Reading side-chain changes in a nanobody against a FeoA-like protein

The target is the ferrous iron transporter FeoA-like domain-containing protein from Bacillota.

Target sequence: MVLTDLRQGQKAVITNLAITNEVVKQRLLHMGMHEGEKICVKCVMPFGGPVMVEVDGQYICLRRKEAACIGVR

Starting nanobody, numbered sequentially along the chain: EVQLVESGGGVVQPGGSLRLSCAASGFTSSADFMYWYRQAAGIERELIASINIDGEAYYVDSVKGRFTISRDNSENTMYLQMNSLRAEDTGLYYCAAWYDDDDDSYMYWGQGTLVTVSS

Predicted structure:
């Protein structure tokens, strides 16, 4: 299951980060997006806009293509 | 230095109108998406409207029909026309801008402009 399968307000646990752009991947890891962390979808922006999530009390904005590469359970 | 600066907030009676502006400075391109959020005391910020670079707008149900978002890409400015204001619309109004780059992407936030709707 990937992050884009979640609806606004849903919570899950990160299982992997299959992001191909290494610069983006390292930034997300630095911001606390690690395997095993709890994640909550705060907002899904319409018209191809970003997905805003909360991890460890911090808000992170993700492109939909990045969110589709984040495994969750 | 890149900045988003909101303006146009103030005190208004119920049923009144205000027009908020968000000016983006220090950016070399137009934002892919721009947003208005509001925050009432003791509550998390909530999205109220968004607009993409093509001018397509989205509104949450509580403001649909009363608020109009627009943008002028040549001036790098976004607007929120707020009509038929209610006491529940009181709060700090933030603009946000999402800049998408192939290597990275950024969400920028303004400092907020206060809107008070009281009789």
């Amino acid at each position: 299951m990937v992050l884009t399968d979640l609806r606004q307000g849903q919570k899950a646990v990160i299982t992997n980060l299959a992001i191909t752009n290494e610069v983006v991947k390292q930034r997300l890891l630095h911001m606390g997006m690690h395997e095993g962390e709890k994640i909550c979808v705060k907002c899904v922006m319409p018209f191809g806009g970003p997905v805003m999530v909360e991890v460890d009390g911090q808000y992170i904005c993700l492109r939909r293509k990045e969110a589709a590469c984040i495994g969750v359970r | 230095e890149v900045q988003l600066v909101e303006s146009g907030g103030g005190v208004v009676q119920p049923g009144g109108s205000l027009r908020l502006s968000c000016a983006a400075s220090g950016f070399t391109s137009s934002a892919d998406f721009m947003y208005w959020y509001r925050q009432a005391a003791g509550i998390e910020r909530e999205l109220i409207a968004s607009i993409n670079i093509d001018g397509e707008a989205y509104y949450v149900d509580s403001v649909k029909g009363r608020f109009t978002i627009s943008r002028d890409n040549s001036e790098n400015t976004m607007y929120l026309q707020m009509n038929s204001l209610r006491a529940e619309d009181t709060g700090l109004y933030y603009c946000a801008a999402w800049y998408d780059d192939d290597d990275d992407s950024y969400m920028y936030w303004g400092q907020g402009t206060l809107v008070t709707v009281s009789s």

All structures and binding changes here are computed predictions, not experimental observations.

Is the W98V variant better, worse or a tie? The starting binder has no reliable pose, so the contacts of its CDR3 residue W98 are unknown.

Result: Worse, by prediction. The pose stays uncertain with the smaller valine, leaving no contacts to explain the loss.

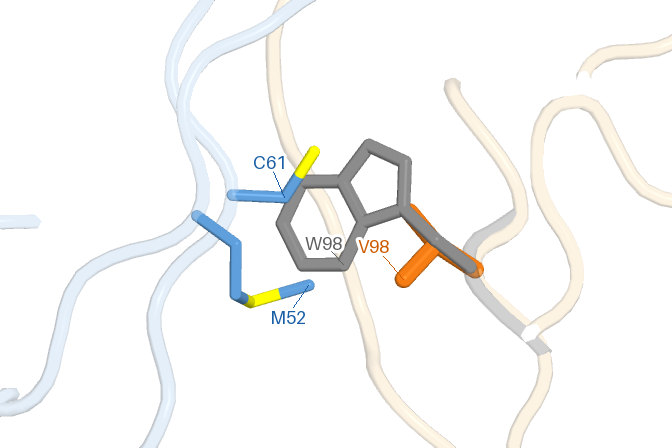
W98V near target M52 and C61, with the old binder overlaid on the new pose, the old side chain gray, the new one orange and target residues blue. Throughout, dashed lines are the polar contacts of just the one model drawn; the text follows the consensus of the predictions, so the two can differ.

Is Y58W/W98L/D102W/D103S an upgrade on the start? Binder Y58 lies in CDR2 and the others in CDR3, all without known contacts.

Result: No, a predicted downgrade. The binder still cannot be placed with confidence, and no single change can be blamed.

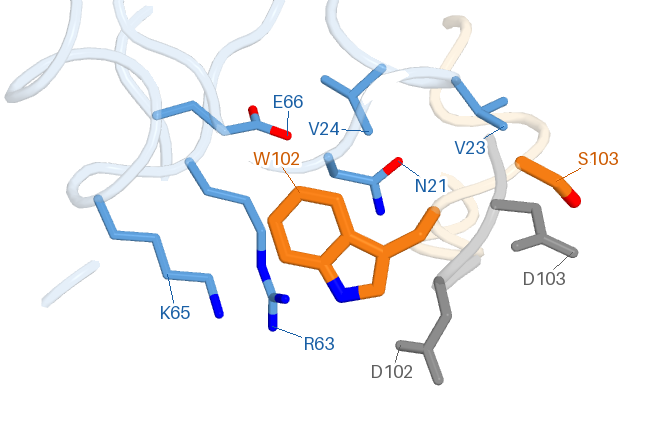
D102W and D103S near target N21, V23, V24, R63, K65 and E66, with the old binder overlaid on the new pose.

Is D100Y enhancing, neutral or detrimental for affinity? It swaps a CDR3 aspartate of the starting binder, its partners unknown, for an uncharged aromatic.

Result: Detrimental in the model. No dependable pose emerges to suggest why, and the start remains the running best.

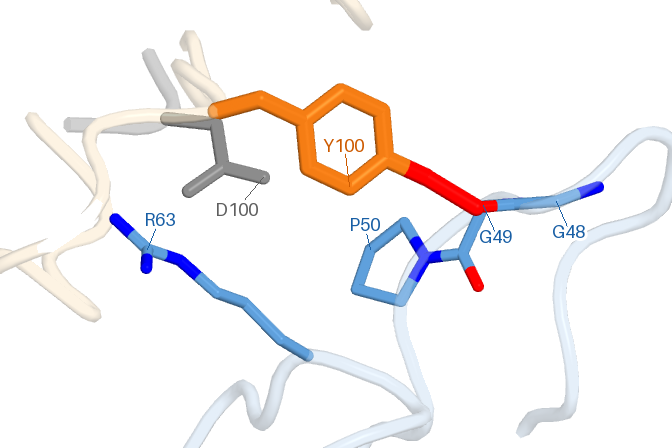
D100Y near target G48, G49, P50 and R63.

What consequence does S105Y have for binding? The binder's small CDR3 serine has no contacts that can be assigned.

Result: Predicted binding becomes stronger, and this variant becomes the running best. A confident pose appears, with binder Y105 against target L28, M31, I60, L62 and E66. It hydrogen-bonds to target R63 and E66, and its backbone pairs with that of target C61. Tyrosine plausibly suits this patch by offering both nonpolar surface and a polar group with more reach than serine's.

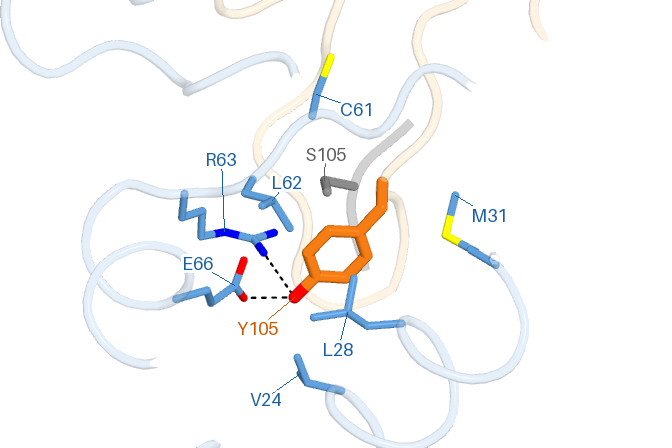
S105Y among target V24, L28, M31, C61, L62, R63 and E66, with the old binder overlaid on the new pose.

Can the N52T variant out-bind the running best? Binder N52, in CDR2, only grazes target F47.

Result: No, it is predicted to tie, and the change is set aside. Binder T52 and Y58 both settle against target F47, but the extra packing brings no clear benefit.

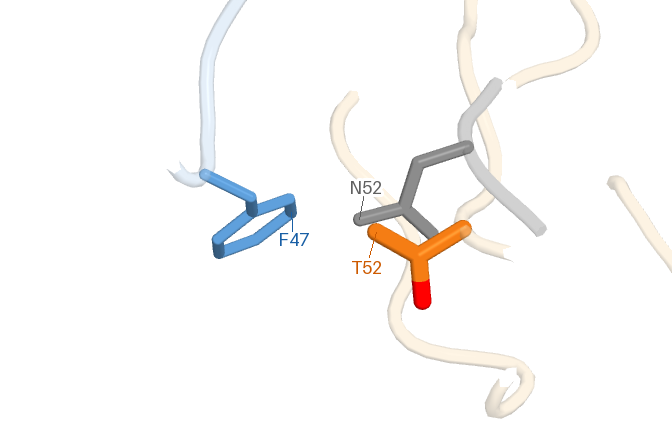
N52T beside target F47.

How does Y105N compare with the running best? It removes the binder ring lying against target L28, M31, I60, L62 and E66.

Result: It probably matches the running best, so tyrosine stays. Binder N105 still touches target L28 and M31, and hydrogen-bonds to R27, E66 and the C61 backbone. Elsewhere, binder D101 gains a salt bridge to target R63, while binder F33 and M107 lose their packing with target P50 and M52, respectively. A ring is apparently optional here, perhaps because polar bonds can compensate.

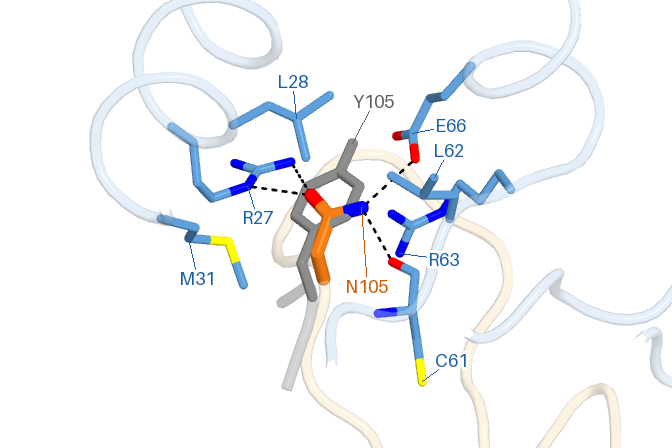
Y105N among target R27, L28, M31, C61, L62, R63 and E66.

Which tag fits S50K/D102Q/Y105W/M107V: better, worse or tie? Binder S50, in CDR2, has no stable contact. In CDR3, D102 forms a salt bridge with target R63, Y105 occupies the patch around target L62, and M107 rests on target M52 and C61.

Result: Worse in the prediction, and the pose becomes uncertain. Losing a salt bridge or resizing two packed side chains could each contribute, but the effects cannot be separated.

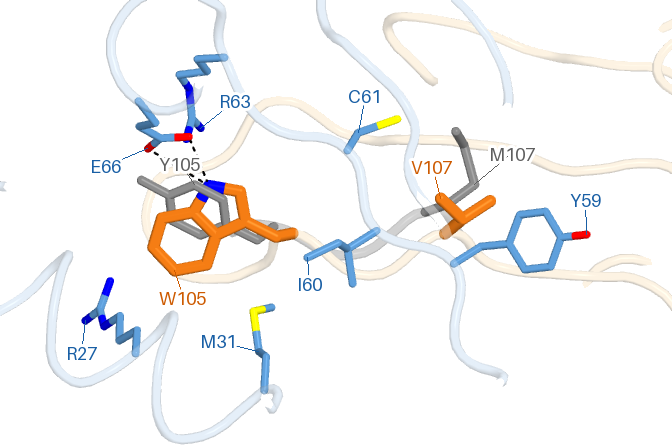
Y105W and M107V near target R27, M31, Y59, I60, C61, R63 and E66.

Is Y105E an upgrade? The binder's tyrosine touches nonpolar target residues, including L28 and M31, and hydrogen-bonds to target R63 and E66.

Result: No, a computed downgrade, with no trustworthy pose. Since neutral asparagine is tolerated, losing the ring is unlikely to be the whole cause. A negative charge probably sits poorly beside nonpolar surface and target E66, despite the arginines nearby.

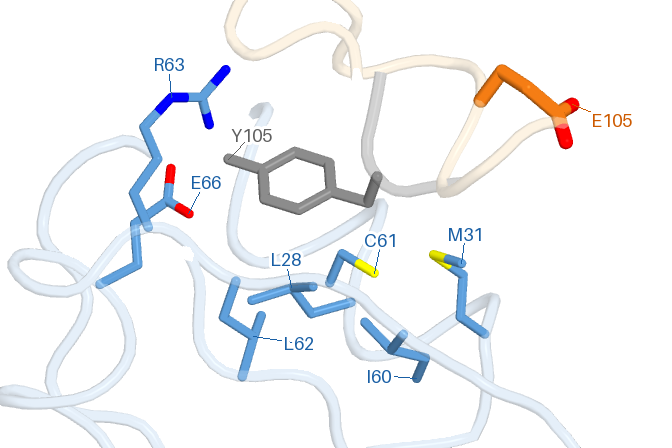
Y105E near target L28, M31, I60, C61, L62, R63 and E66, with the variant overlaid on the earlier pose.

How would you classify D100W: enhancing, neutral or detrimental? In the running best, binder D100 forms a salt bridge with target R63.

Result: Strongly detrimental to predicted affinity, and the binder loses its defined placement. Tryptophan cannot balance arginine's charge and needs far more room. Together with the earlier D100Y, this suggests a preference for a small acid over a bulky aromatic.

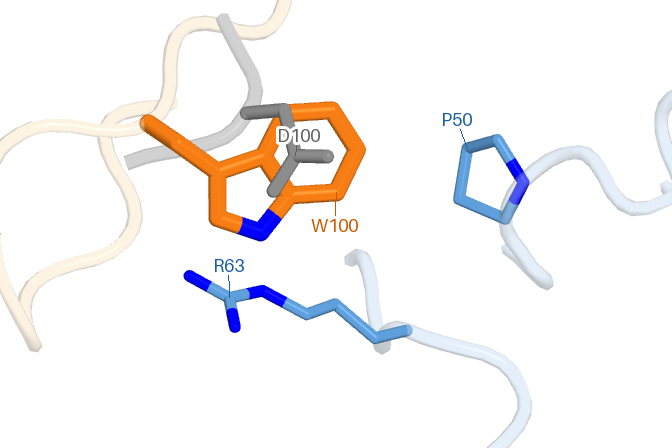
D100W beside target P50 and R63.

What does Y35K/D100A/D101P/D102Q do to binding? Binder Y35, in CDR1, leans on target M45. In CDR3, D100 and D102 form salt bridges with target R63, and the D101 backbone hydrogen-bonds to it.

Result: Modelled binding becomes much weaker, with no reliable pose. Stripping acids from around target R63 is a plausible cause, though proline's rigidity or placing lysine beside methionine could also matter.

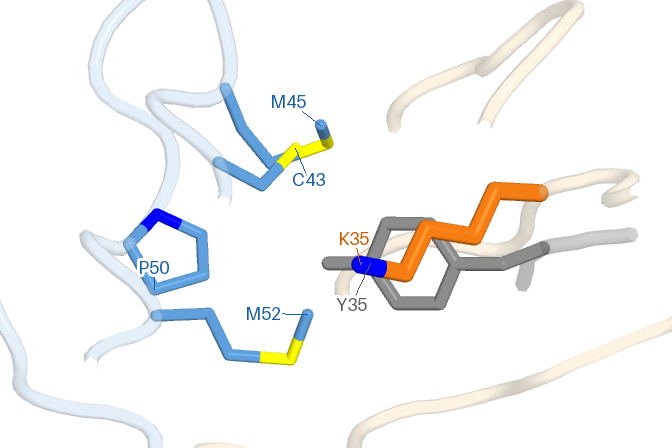
Y35K near target C43, M45, P50 and M52.

Can F33Y/E56S/W98Y/Y105Q out-bind the running best? Binder F33, in CDR1, contacts target G49 and P50, and binder E56, in CDR2, brushes target F47. Binder W98 lies against target P50, C61 and R63, and binder Y105 against the patch around target L62.

Result: No, it is expected to fall short. Its pose is too uncertain to show which change is responsible.

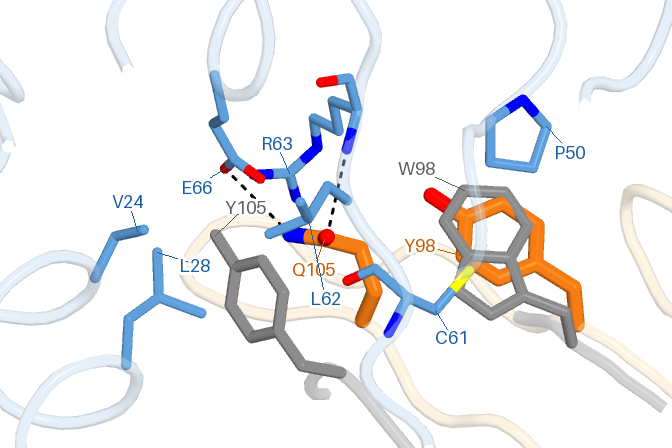
Y105Q and W98Y near target V24, L28, P50, C61, L62, R63 and E66.

How does N52T/Y58A/W98F/D101Y fare against the running best? In the binder's CDR2, N52 grazes target F47 and Y58 rests on target P46. In CDR3, W98 contacts target P50, C61 and R63, and the D101 backbone bonds to that arginine.

Result: It probably outperforms it by a wide margin, and all four changes carry forward. Binder T52 and A58 now press against target F47, with A58 also on target P46, while binder F98 and Y101 keep their predecessors' contacts. Binder Y37, S50 and D100 gain packing with target M45, P46 and R63, respectively. Binder Y105 loses target L28 and M31 and its backbone pairing with target C61.

Smaller side chains at binder positions 58 and 98 may let the surfaces fit more closely. N52T ties by itself, however, and none of the others is isolated, so the credit belongs to the set.

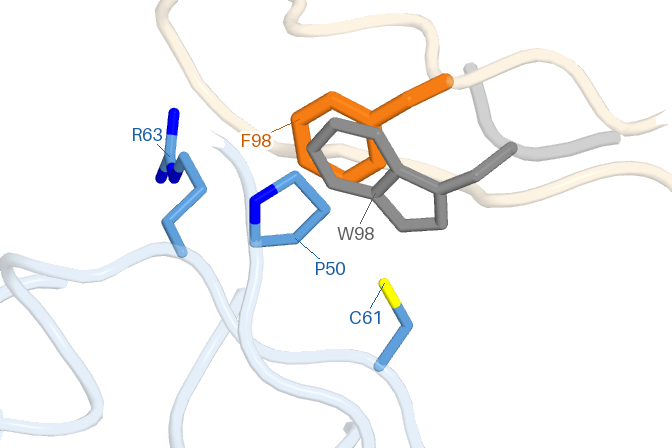
W98F beside target P50, C61 and R63.

Would you tag S29Y better, worse or a tie? Binder S29 sits in CDR1 and makes no lasting contact with the target.

Result: Worse, as computed. Tyrosine finds no steady partner either, and binder D100 loses its packing against target R63. The effect may be indirect, as no contact at the changed position explains it.

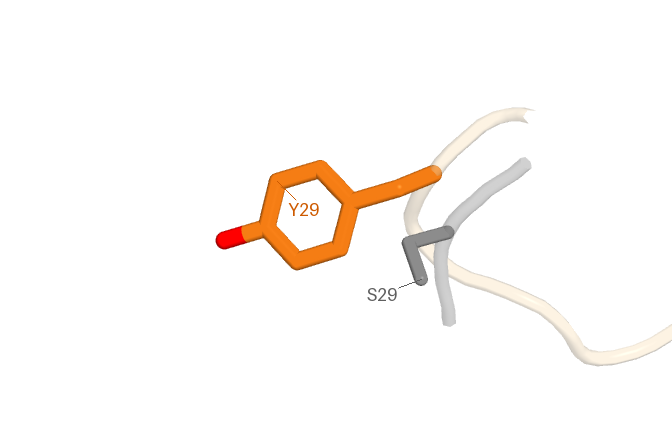
S29Y, with no target residue close enough to draw.

Is D103W an upgrade? Binder D103, in CDR3, hydrogen-bonds through its backbone to target N21.

Result: No, a large predicted downgrade. The tryptophan only skims target N21, V24 and R27. Binder Y37 loses its packing with target M45, and binder Y105 its hydrogen bond to the target C61 backbone. The bulky ring probably disturbs the loop while burying little surface in return.

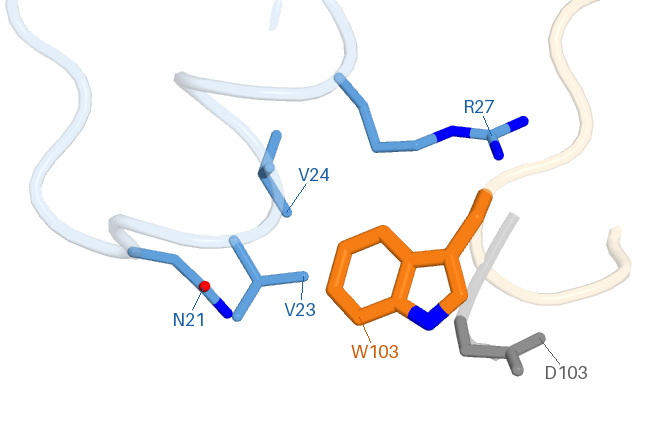
D103W near target N21, V23, V24 and R27, with the old binder overlaid on the new pose.

Is F98W/Y101D/Y105S/M107E enhancing, neutral or detrimental? In the binder's CDR3, F98 contacts target P50, C61 and R63, and the Y101 backbone bonds to target R63. Binder Y105 now lies against target V24, R27, C61, L62 and R63, and binder M107 against target M45 and C61.

Result: Severely detrimental to modelled affinity, leaving the pose unresolved. Three changes restore starting residues, including the less favored serine at 105, and the fourth puts a charge where methionine meets nonpolar surface. Any of these may contribute.

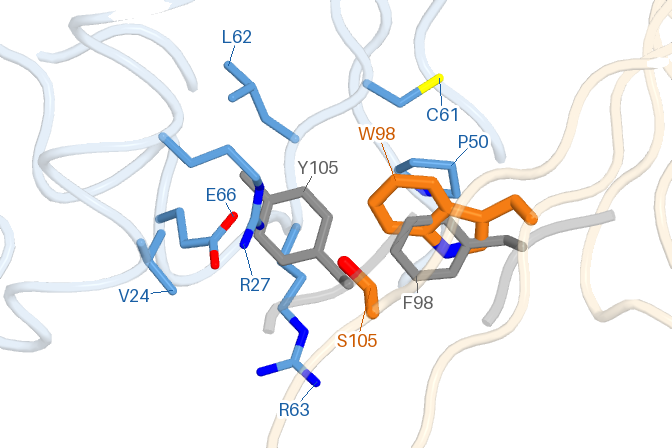
Y105S and F98W near target V24, R27, P50, C61, L62, R63 and E66.

What consequence does A57D have for binding? Binder A57, in CDR2, makes only glancing contact with target F47.

Result: Predicted binding becomes stronger, and the change is kept. Aspartate likewise hardly reaches target F47, and binder Y37 loses its packing with target M45, so the contacts do not explain the gain.

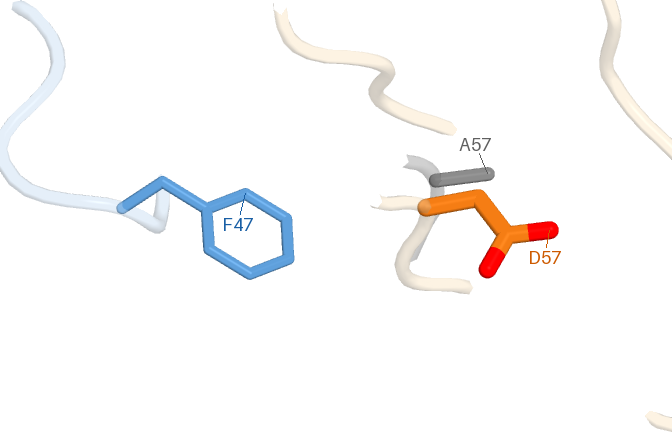
A57D beside target F47.

The overall best design carries N52T/A57D/Y58A/W98F/D101Y/S105Y. It has a confident pose and is predicted to bind far better than the start.

Its sequence: EVQLVESGGGVVQPGGSLRLSCAASGFTSSADFMYWYRQAAGIERELIASITIDGEDAYVDSVKGRFTISRDNSENTMYLQMNSLRAEDTGLYYCAAFYDYDDDYYMYWGQGTLVTVSS

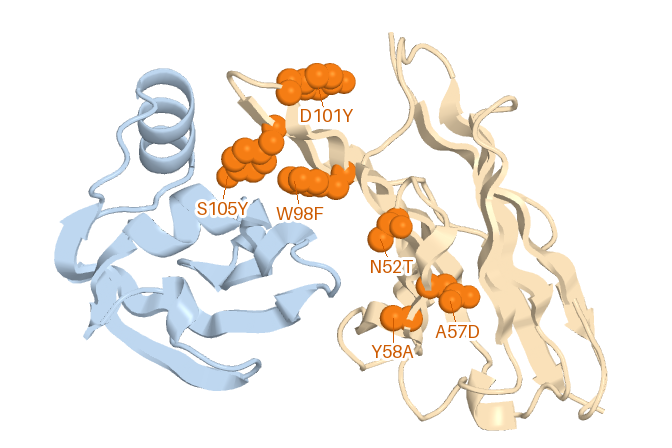
The whole final complex, with the target pale blue, the binder pale orange and side chains that differ from the start as orange spheres.

The predictions favor a CDR3 that surrounds target R63 and covers the neighboring strand at C61 and L62. Binder D100 supplies a salt bridge to that arginine, the backbones of binder Y101 and D104 hydrogen-bond to it, and D104 also pairs with target R27. Binder F98 and M107 provide aromatic and flexible nonpolar packing around target C61. Binder position 105 favors a neutral side chain that both packs and hydrogen-bonds: tyrosine, or asparagine in the background where it is tried.

At the target's M45, P46 and F47, the favored design uses the binder rings F33 and Y35 alongside compact S50, T52 and A58, with aspartate preferred to alanine at 57 for unclear reasons. The binder's framework adds a salt bridge from E44 to target K42, and packing from L47 and W109 on target C43 and M52, though no variant tests these.

The predictions disfavor large aromatics at binder positions 29, 100 and 103, and glutamate or serine at 105. With less certainty, because the changes come in groups, they also argue against removing the CDR3 acids around target R63 together, or putting charges at binder packing positions 35 and 107.